Interviewer: The target is the antitoxin Xre/MbcA/ParS-like toxin-binding domain-containing protein from Bacteroidota.

Target sequence: MSALEISEKDFLIGAKKGIQKSQLLSIARESGLTLTELSSYLRISTRSIQEKEPSQLIAPGPSERALYIAKLFNMGFGVFGNQDKFRNWLNTENHAMGGEKPASYLDTFSGIQLVIDELNAIEYGFSA

Starting minibinder: MRELLEALREFVREALKYNEGYAAVGFLAFETLRELYKKIGEMRKAGKSEEEIKAYIERQLEEFKRRARELLREAQ

Predicted complex (target, then binder):
């Protein structure tokens, strides 16, 4: 079972109570994100993560964003067919994203939703 | 149809930005938009009219609003 496949129940629990450090690391590993990249999206330091025991909880706010990022990456892998293509897309300036890299939006919930919207449009050919 | 889809997306973004029921609404929004786009693609392939697709989108927008309001009330 992929760490990026998050049930509604687990999403809500993790968002309200926080996720374990071990779960956060699994999300990073399966997303192909370095800890530095993931921590920048969560707006927490790598040290704050490294200092925790595997079962200790990440704060609810960063945890919710991590779960949303997990759902985004799971979707993106499906849309692009592999991790490298999705990661390349995330890191390439994109006219539909105002000329910015899609990855530049991943440190806010609103930004993550914008990227999700664009992935939906790409997959189903709905907009230019 | 495009205007209606943008209205749904904007409603979702606003709900995410300002609400205590945030996580549950976020999950609902993710699943709703994904299924919406998938269904629209299927309807186009099946030759459904723009009017039929627009009506479907309108129903989904109203259903999302109803369910989101329920989730926000539970968050209080």
């Amino acid at each position: 079972m992929s760490a990026l496949e998050i049930s509604e129940k687990d999403f809500l629990i993790g968002a309200k109570k926080g996720i374990q450090k071990s779960q956060l690391l699994s999300i990073a590993r399966e997303s192909g994100l370095t800890l530095t990249e993931l921590s920048s999206y969560l707006r927490i330091s790598t040290r704050s993560i490294q200092e925790k025991e595997p079962s200790q909880l990440i704060a609810p706010g960063p945890s919710e964003r991590a779960l949303y990022i997990a759902k985004l990456f799971n979707m993106g892998f499906g849309v692009f067919g592999n991790q490298d293509k999705f990661r390349n897309w995330l890191n390439t300036e994109n006219h539909a994203m105002g000329g910015e890299k899609p990855a530049s939006y991943l440190d806010t919930f609103s930004g993550i939703q914008l990227v999700i919207d664009e992935l939906n449009a790409i997959e189903y050919g709905f907009s230019a | 149809m495009r205007e209606l889809l943008e209205a749904l997306r904007e409603f979702v973004r606003e709900a995410l930005k300002y609400n205590e029921g945030y996580a549950a609404v976020g999950f609902l929004a993710f699943e709703t938009l994904r299924e919406l786009y998938k269904k629209i693609g299927e309807m186009r392939k099946a030759g459904k009219s723009e009017e039929e697709i627009k009506a479907y989108i309108e129903r989904q927008l109203e259903e999302f609003k109803r369910r989101a309001r329920e989730l926000l009330r539970e968050a209080q």

Designer: All structures and binding effects here are computed predictions, not experimental measurements.

Interviewer: Do you expect the binder swaps E31K+K38Y to push affinity up or down?

Designer: Down, in the prediction, so the start remains our baseline, the best design so far. E31 forms a salt bridge with target K71, and K38 rests on target Y124. The variant has no reliable pose, but lysine facing lysine plausibly turns attraction into repulsion.

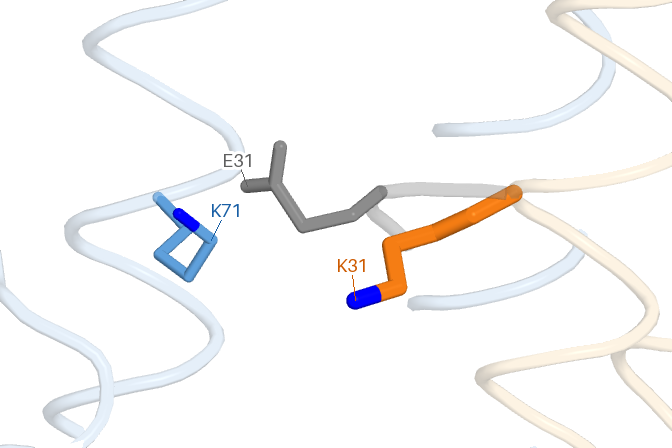
E31K is laid onto the earlier pose near target K71, with the old side chain gray, the new one orange and target residues blue. Only one of the repeated predictions is pictured each time, with dashes for its possible hydrogen bonds; some don't hold up in repeat predictions, and the text doesn't count them.

Interviewer: Does F27Y+F30M compromise predicted binding?

Designer: No, it improves it, and both swaps carry forward. Y27 keeps target E8 and F11 but gives up S7 and K71. M30 keeps target Y68, K71 and I116 while trading M75 for F11, and binder Y37 gains a hydrogen bond to target D117. Flexible methionine may fit this largely hydrophobic patch better, though neither swap is tested alone.

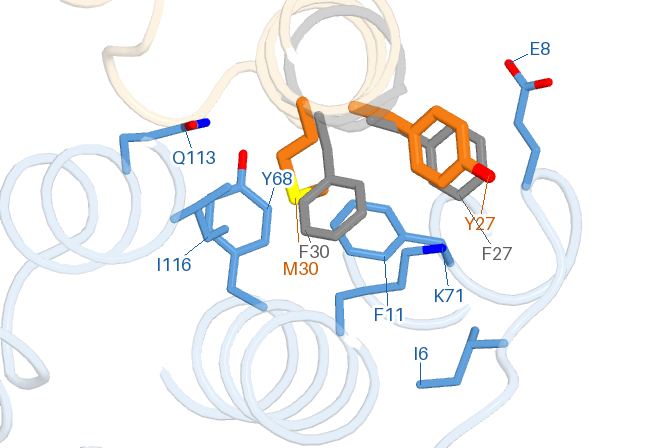
F27Y+F30M is shown with target E8, F11, Y68, K71 and I116.

Interviewer: Is L16H a gain-of-affinity swap?

Designer: No, it reduces predicted affinity, so leucine stays. L16 lies against target S110 and Q113, whereas histidine keeps only Q113. A polar ring probably fits here less well than an aliphatic side chain.

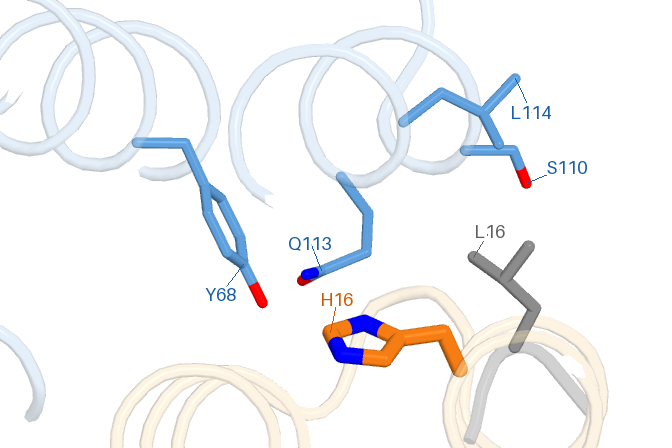
L16H is shown with target Y68, S110, Q113 and L114.

Interviewer: Imagine the baseline with only Y27R+Y37F changed. How would its affinity compare?

Designer: Far lower, as modelled, with no dependable pose. Arginine replaces the ring lying on target E8 and F11, and phenylalanine lacks the hydroxyl that bonds to target D117. Either loss could matter.

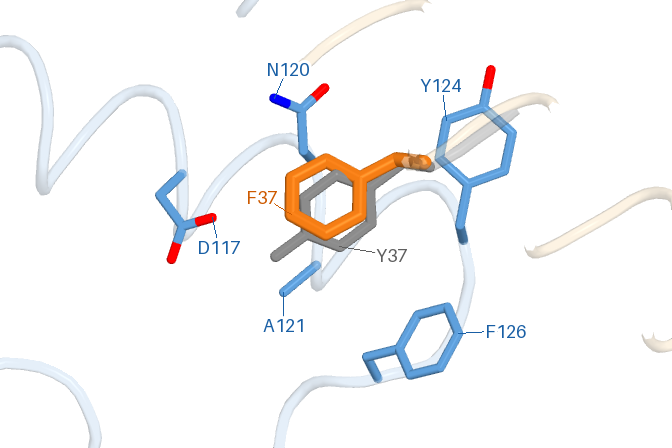
Y37F is laid onto the earlier pose among target D117, N120, A121, Y124 and F126.

Interviewer: Which way does I40A move affinity?

Designer: Up, by prediction, and it joins the baseline. Alanine still touches target F126. Binder R44 gains a hydrogen bond to the backbone of target G125, and binder Y37 settles against target D117, although E31 loses its salt bridge. A smaller side chain may let this target loop sit more comfortably.

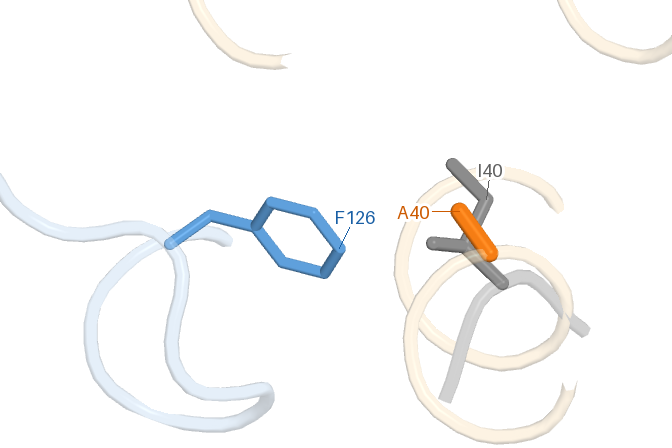
I40A is shown beside target F126.

Interviewer: Does R34L+A40Y weaken binding relative to that baseline?

Designer: Yes, predicted binding falls sharply, and the variant cannot be placed with confidence. Leucine cannot make R34's salt bridge to target E123, and tyrosine may crowd target F126. Their effects can't be separated.

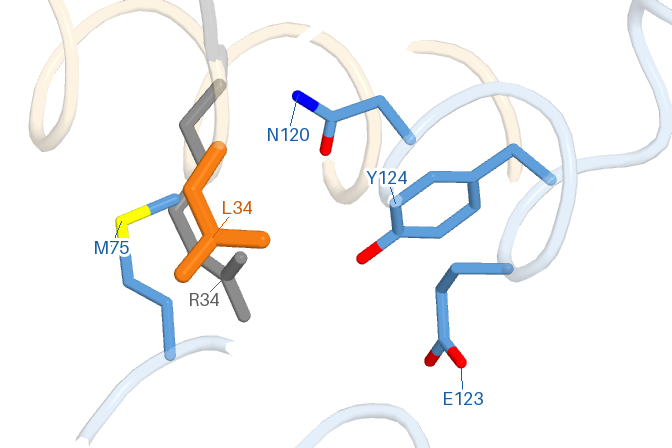
R34L is shown with target M75, N120, E123 and Y124.

Interviewer: Does L4S+L16M+Y27R+E62S bring a gain in affinity?

Designer: No, a large predicted loss, with no trustworthy pose. In the baseline, L4 meets target F126, L16 meets target S110, Q113 and L114, and Y27 meets target E8, F11 and K71. Binder E62 has no lasting contact. Y27R has now appeared in two large losses, which casts suspicion on it without isolating it.

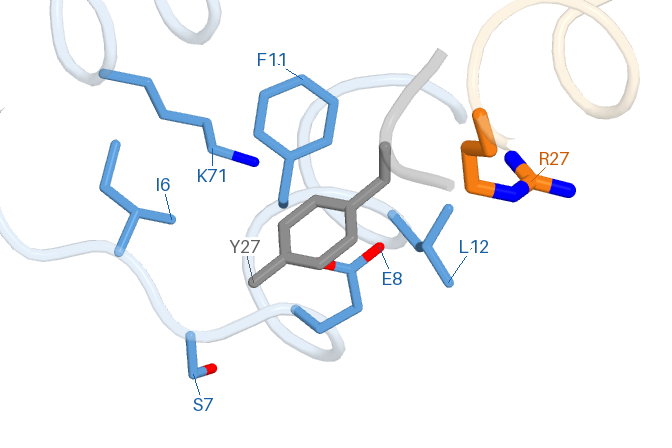
Y27R is shown with target S7, E8, F11 and K71.

Interviewer: Suppose a version differs only by V12D+R34Y. How does it compare?

Designer: Its expected affinity is much lower. V12 rests against target D117, so aspartate there brings two negative charges together. Y34 touches and hydrogen-bonds to target Y124, but gives up target M75 and the E123 salt bridge. Both swaps seem poorly matched to this acidic stretch.

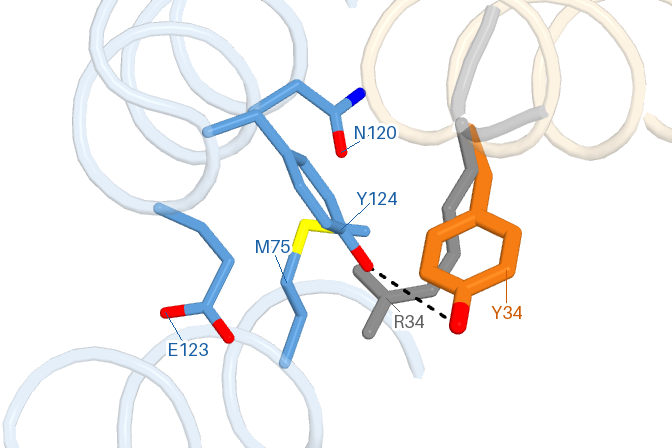
R34Y is shown with target M75, N120, E123 and Y124.

Interviewer: What's your view of L5A+L8K+N19D+E20D, up or down?

Designer: Far down in the prediction, and the pose is uncertain. L5 and L8 both cover target F126, N19 grazes target Y68, F109 and Q113, and E20 hydrogen-bonds to target S110. Stripping hydrophobic cover from F126 is one possible cause. The baseline stands.

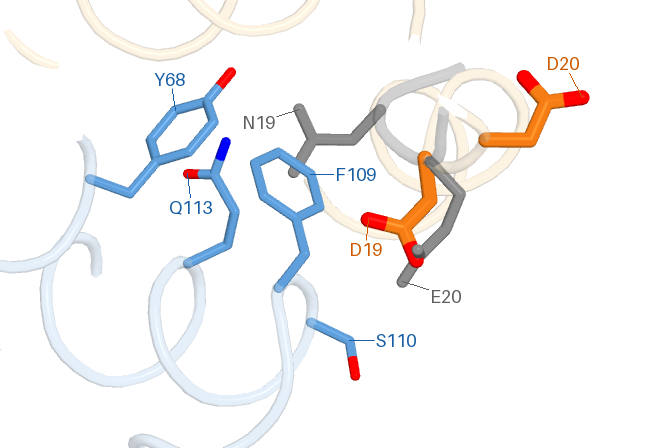
N19D+E20D is shown with target Y68, F109, S110 and Q113.

Interviewer: Is binding compromised by L16I+N19G?

Designer: No, the model gives a large improvement, and this becomes the baseline. I16 keeps target S110 and Q113 and exchanges L114 for F109. G19 only brushes target Y68 and F109, much as asparagine does. Isoleucine's shape may suit F109, and glycine may make room, but these modest contact changes don't fully explain the size of the gain.

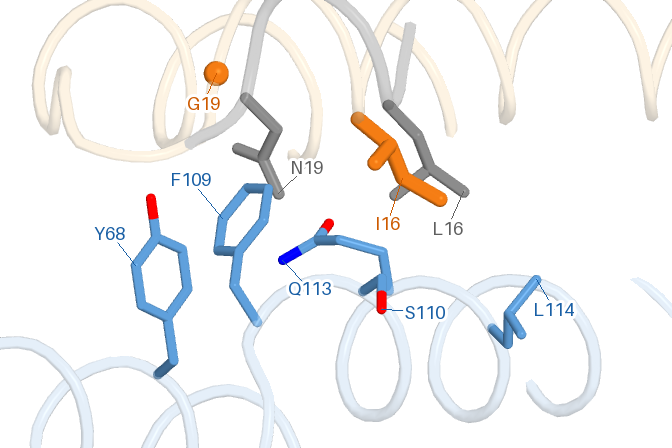
L16I+N19G is shown with target Y68, F109, S110, Q113 and L114.

Interviewer: Does I16A+A24R raise affinity?

Designer: No, computed affinity drops steeply. Alanine scarcely reaches target F109, S110 and Q113, where isoleucine sits snugly. R24 makes firmer contact with target L12, and binder E20 gains a salt bridge to target R65. I infer that these can't replace the packing at 16, though R24 could carry its own cost.

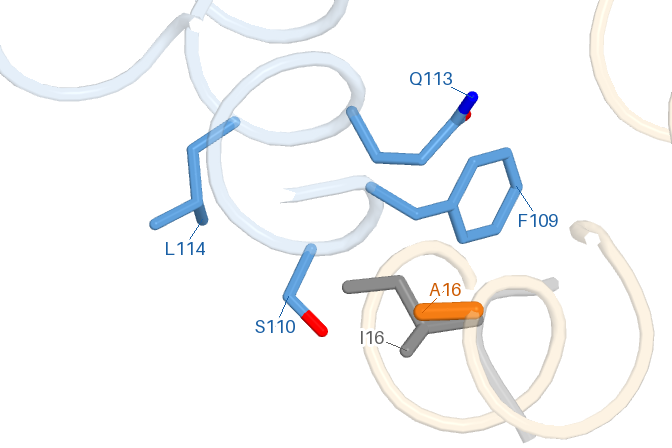
I16A is shown with target F109, S110, Q113 and L114.

Interviewer: Picture the baseline with just Y27W+R44V. Where does its affinity fall?

Designer: At about the same predicted level, so the baseline holds. Tryptophan adds target S7 and K71 to E8 and F11. Valine keeps target F126 but loses the hydrogen bond to G125's backbone. The effects may offset each other, or both may be small.

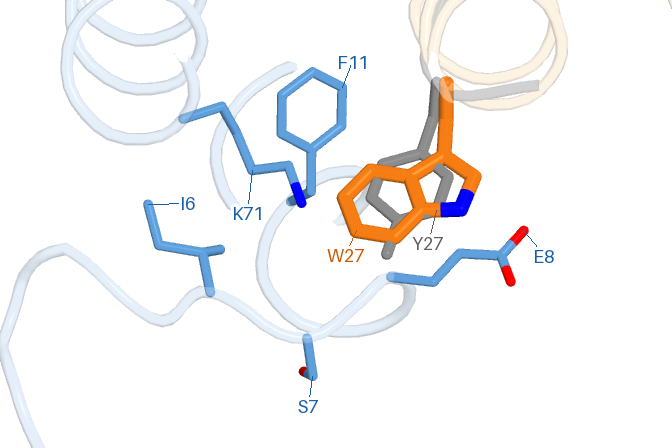
Y27W is shown with target I6, S7, E8, F11 and K71.

Interviewer: Would you say L4I+Y22N+Y27W+A29S pushes affinity up or down?

Designer: Up, as modelled, and all four are kept. I4 sits on target F126, which L4 only skims by this stage, although binder L8 loses that contact. W27 again adds target S7 and K71. N22 newly grazes target E64 and Y68, and S29 grazes target Q113. Broader packing may help, but this step credits no single swap.

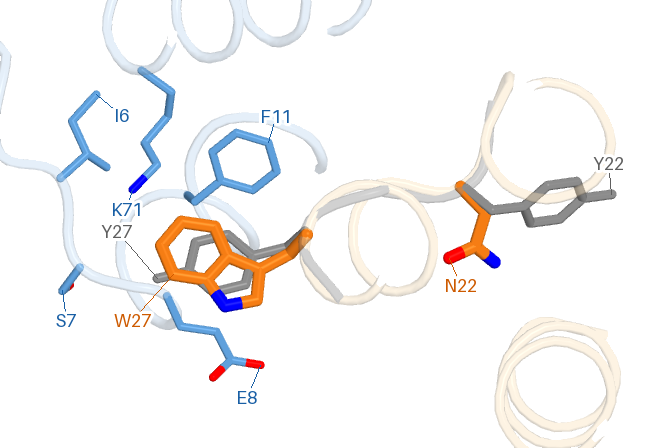
Y27W+Y22N is shown with target I6, S7, E8, F11 and K71.

Interviewer: Does L5I hurt binding?

Designer: No, it roughly matches the baseline in the prediction, and L5 stays. Isoleucine has only a glancing contact with target F126, where leucine packs properly. Other binder residues around that ring may make up the difference.

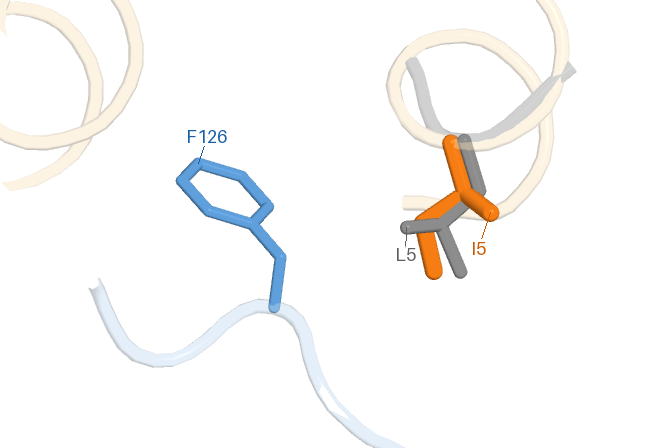
L5I is shown beside target F126.

Interviewer: Is A15R+I16V a gain in affinity?

Designer: No, modelled affinity decreases. A15 hardly touches target F109, while R15 hydrogen-bonds to target Q113, including its backbone. Valine, however, keeps only Q113 and loses target F109 and S110. As with alanine, shortening position 16 may cost more than new polar contacts return.

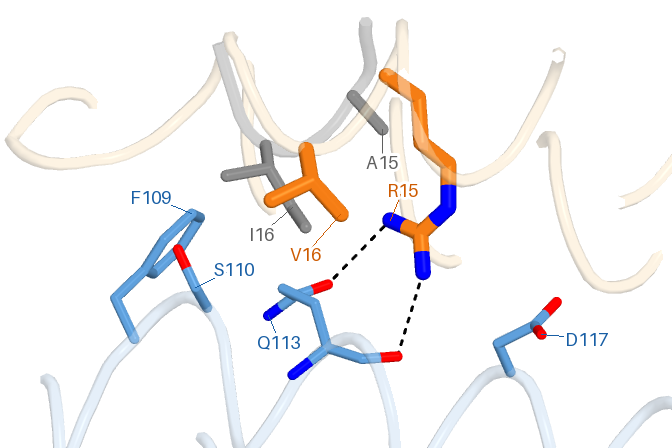
A15R+I16V is shown with target F109, S110, Q113 and D117.

Interviewer: If only I4H+S29Q differs from the baseline, how does affinity compare?

Designer: It's predicted to be lower. Histidine still meets target F126, and Q29 turns a faint touch on target Q113 into packing and a hydrogen bond. Binder L8 replaces M1 against F126, and binder R34 stops packing against target Y124. The contacts don't clearly explain the loss, though histidine's polarity may suit F126 poorly.

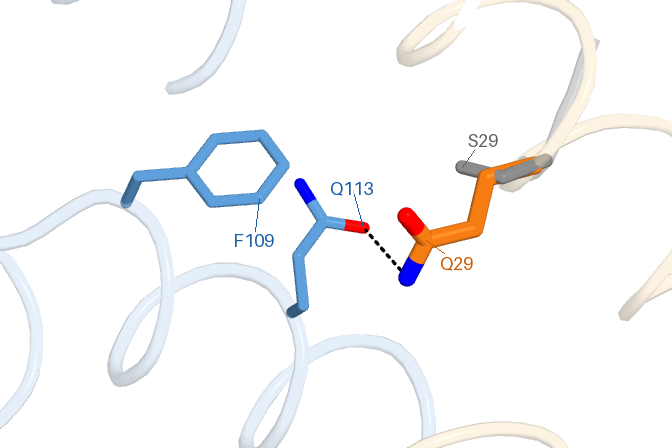
S29Q is shown with target F109 and Q113.

Interviewer: In which direction does R9D+E20V+G41Y+R44K send affinity?

Designer: Neither, it seems from the prediction, so none is kept. D9 brings a like charge near target D117, where R9 has no steady contact by now. V20 touches target F109 as glutamate does. Y41 reaches target Y124, while K44 loses target G125 and F126. Gains and losses may cancel.

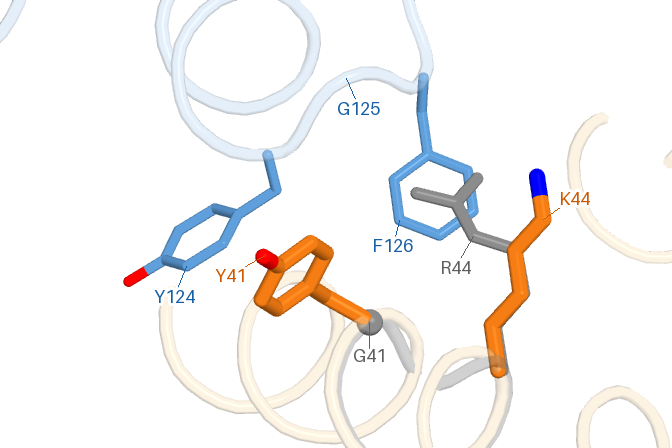
G41Y+R44K is shown with target Y124, G125 and F126.

Interviewer: Does R44V alone compromise binding?

Designer: No, expected binding is about level, and the baseline keeps R44. Valine stays against target F126 without the hydrogen bond to G125's backbone, which suggests that bond adds little.

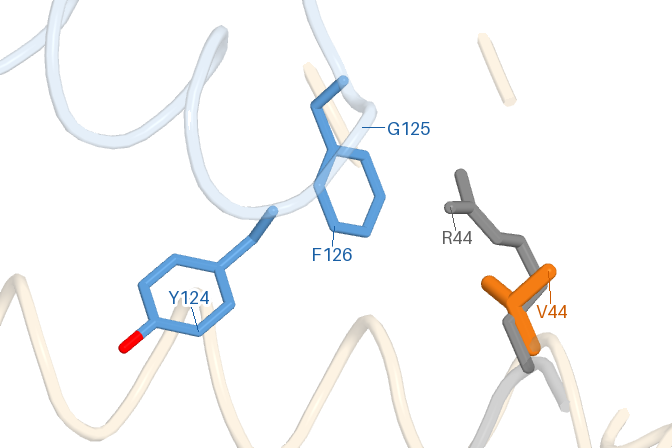
R44V is shown with target Y124, G125 and F126.

Interviewer: Which design comes out best overall?

Designer: The one carrying L4I+L16I+N19G+Y22N+F27W+A29S+F30M+I40A relative to the start. It has a confidently modelled interface and far better predicted binding.

Its sequence is: MREILEALREFVREAIKYGEGNAAVGWLSMETLRELYKKAGEMRKAGKSEEEIKAYIERQLEEFKRRARELLREAQ

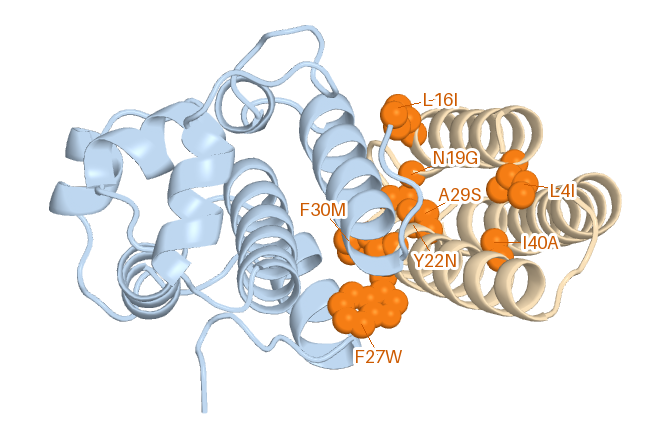
The whole final complex shows the target in pale blue, the binder in pale orange and side chains that differ from the start as orange spheres.

Interviewer: What does this target want from a binder?

Designer: The predictions favor well-fitted packing in three areas. Against target F109, S110 and Q113, they favor isoleucine at binder position 16, paired with glycine at 19. Around target F11, they favor an aromatic ring at 27 and methionine at 30. Around target F126, they favor aliphatic side chains at 4 and 5 and a small alanine at 40, while 44 tolerates change. Alongside that packing, the favored designs keep R34 bridging to target E123 and Y37 hydrogen-bonding to target D117.

They disfavor histidine at 16. Less certainly, because those swaps come in groups, they argue against shrinking 16, aspartate at 12, arginine at 27, lysine at 31, replacing R34 or Y37, tyrosine at 40, and polar side chains at 4 or 8. Extra hydrogen bonds alone are no assurance of better predicted binding.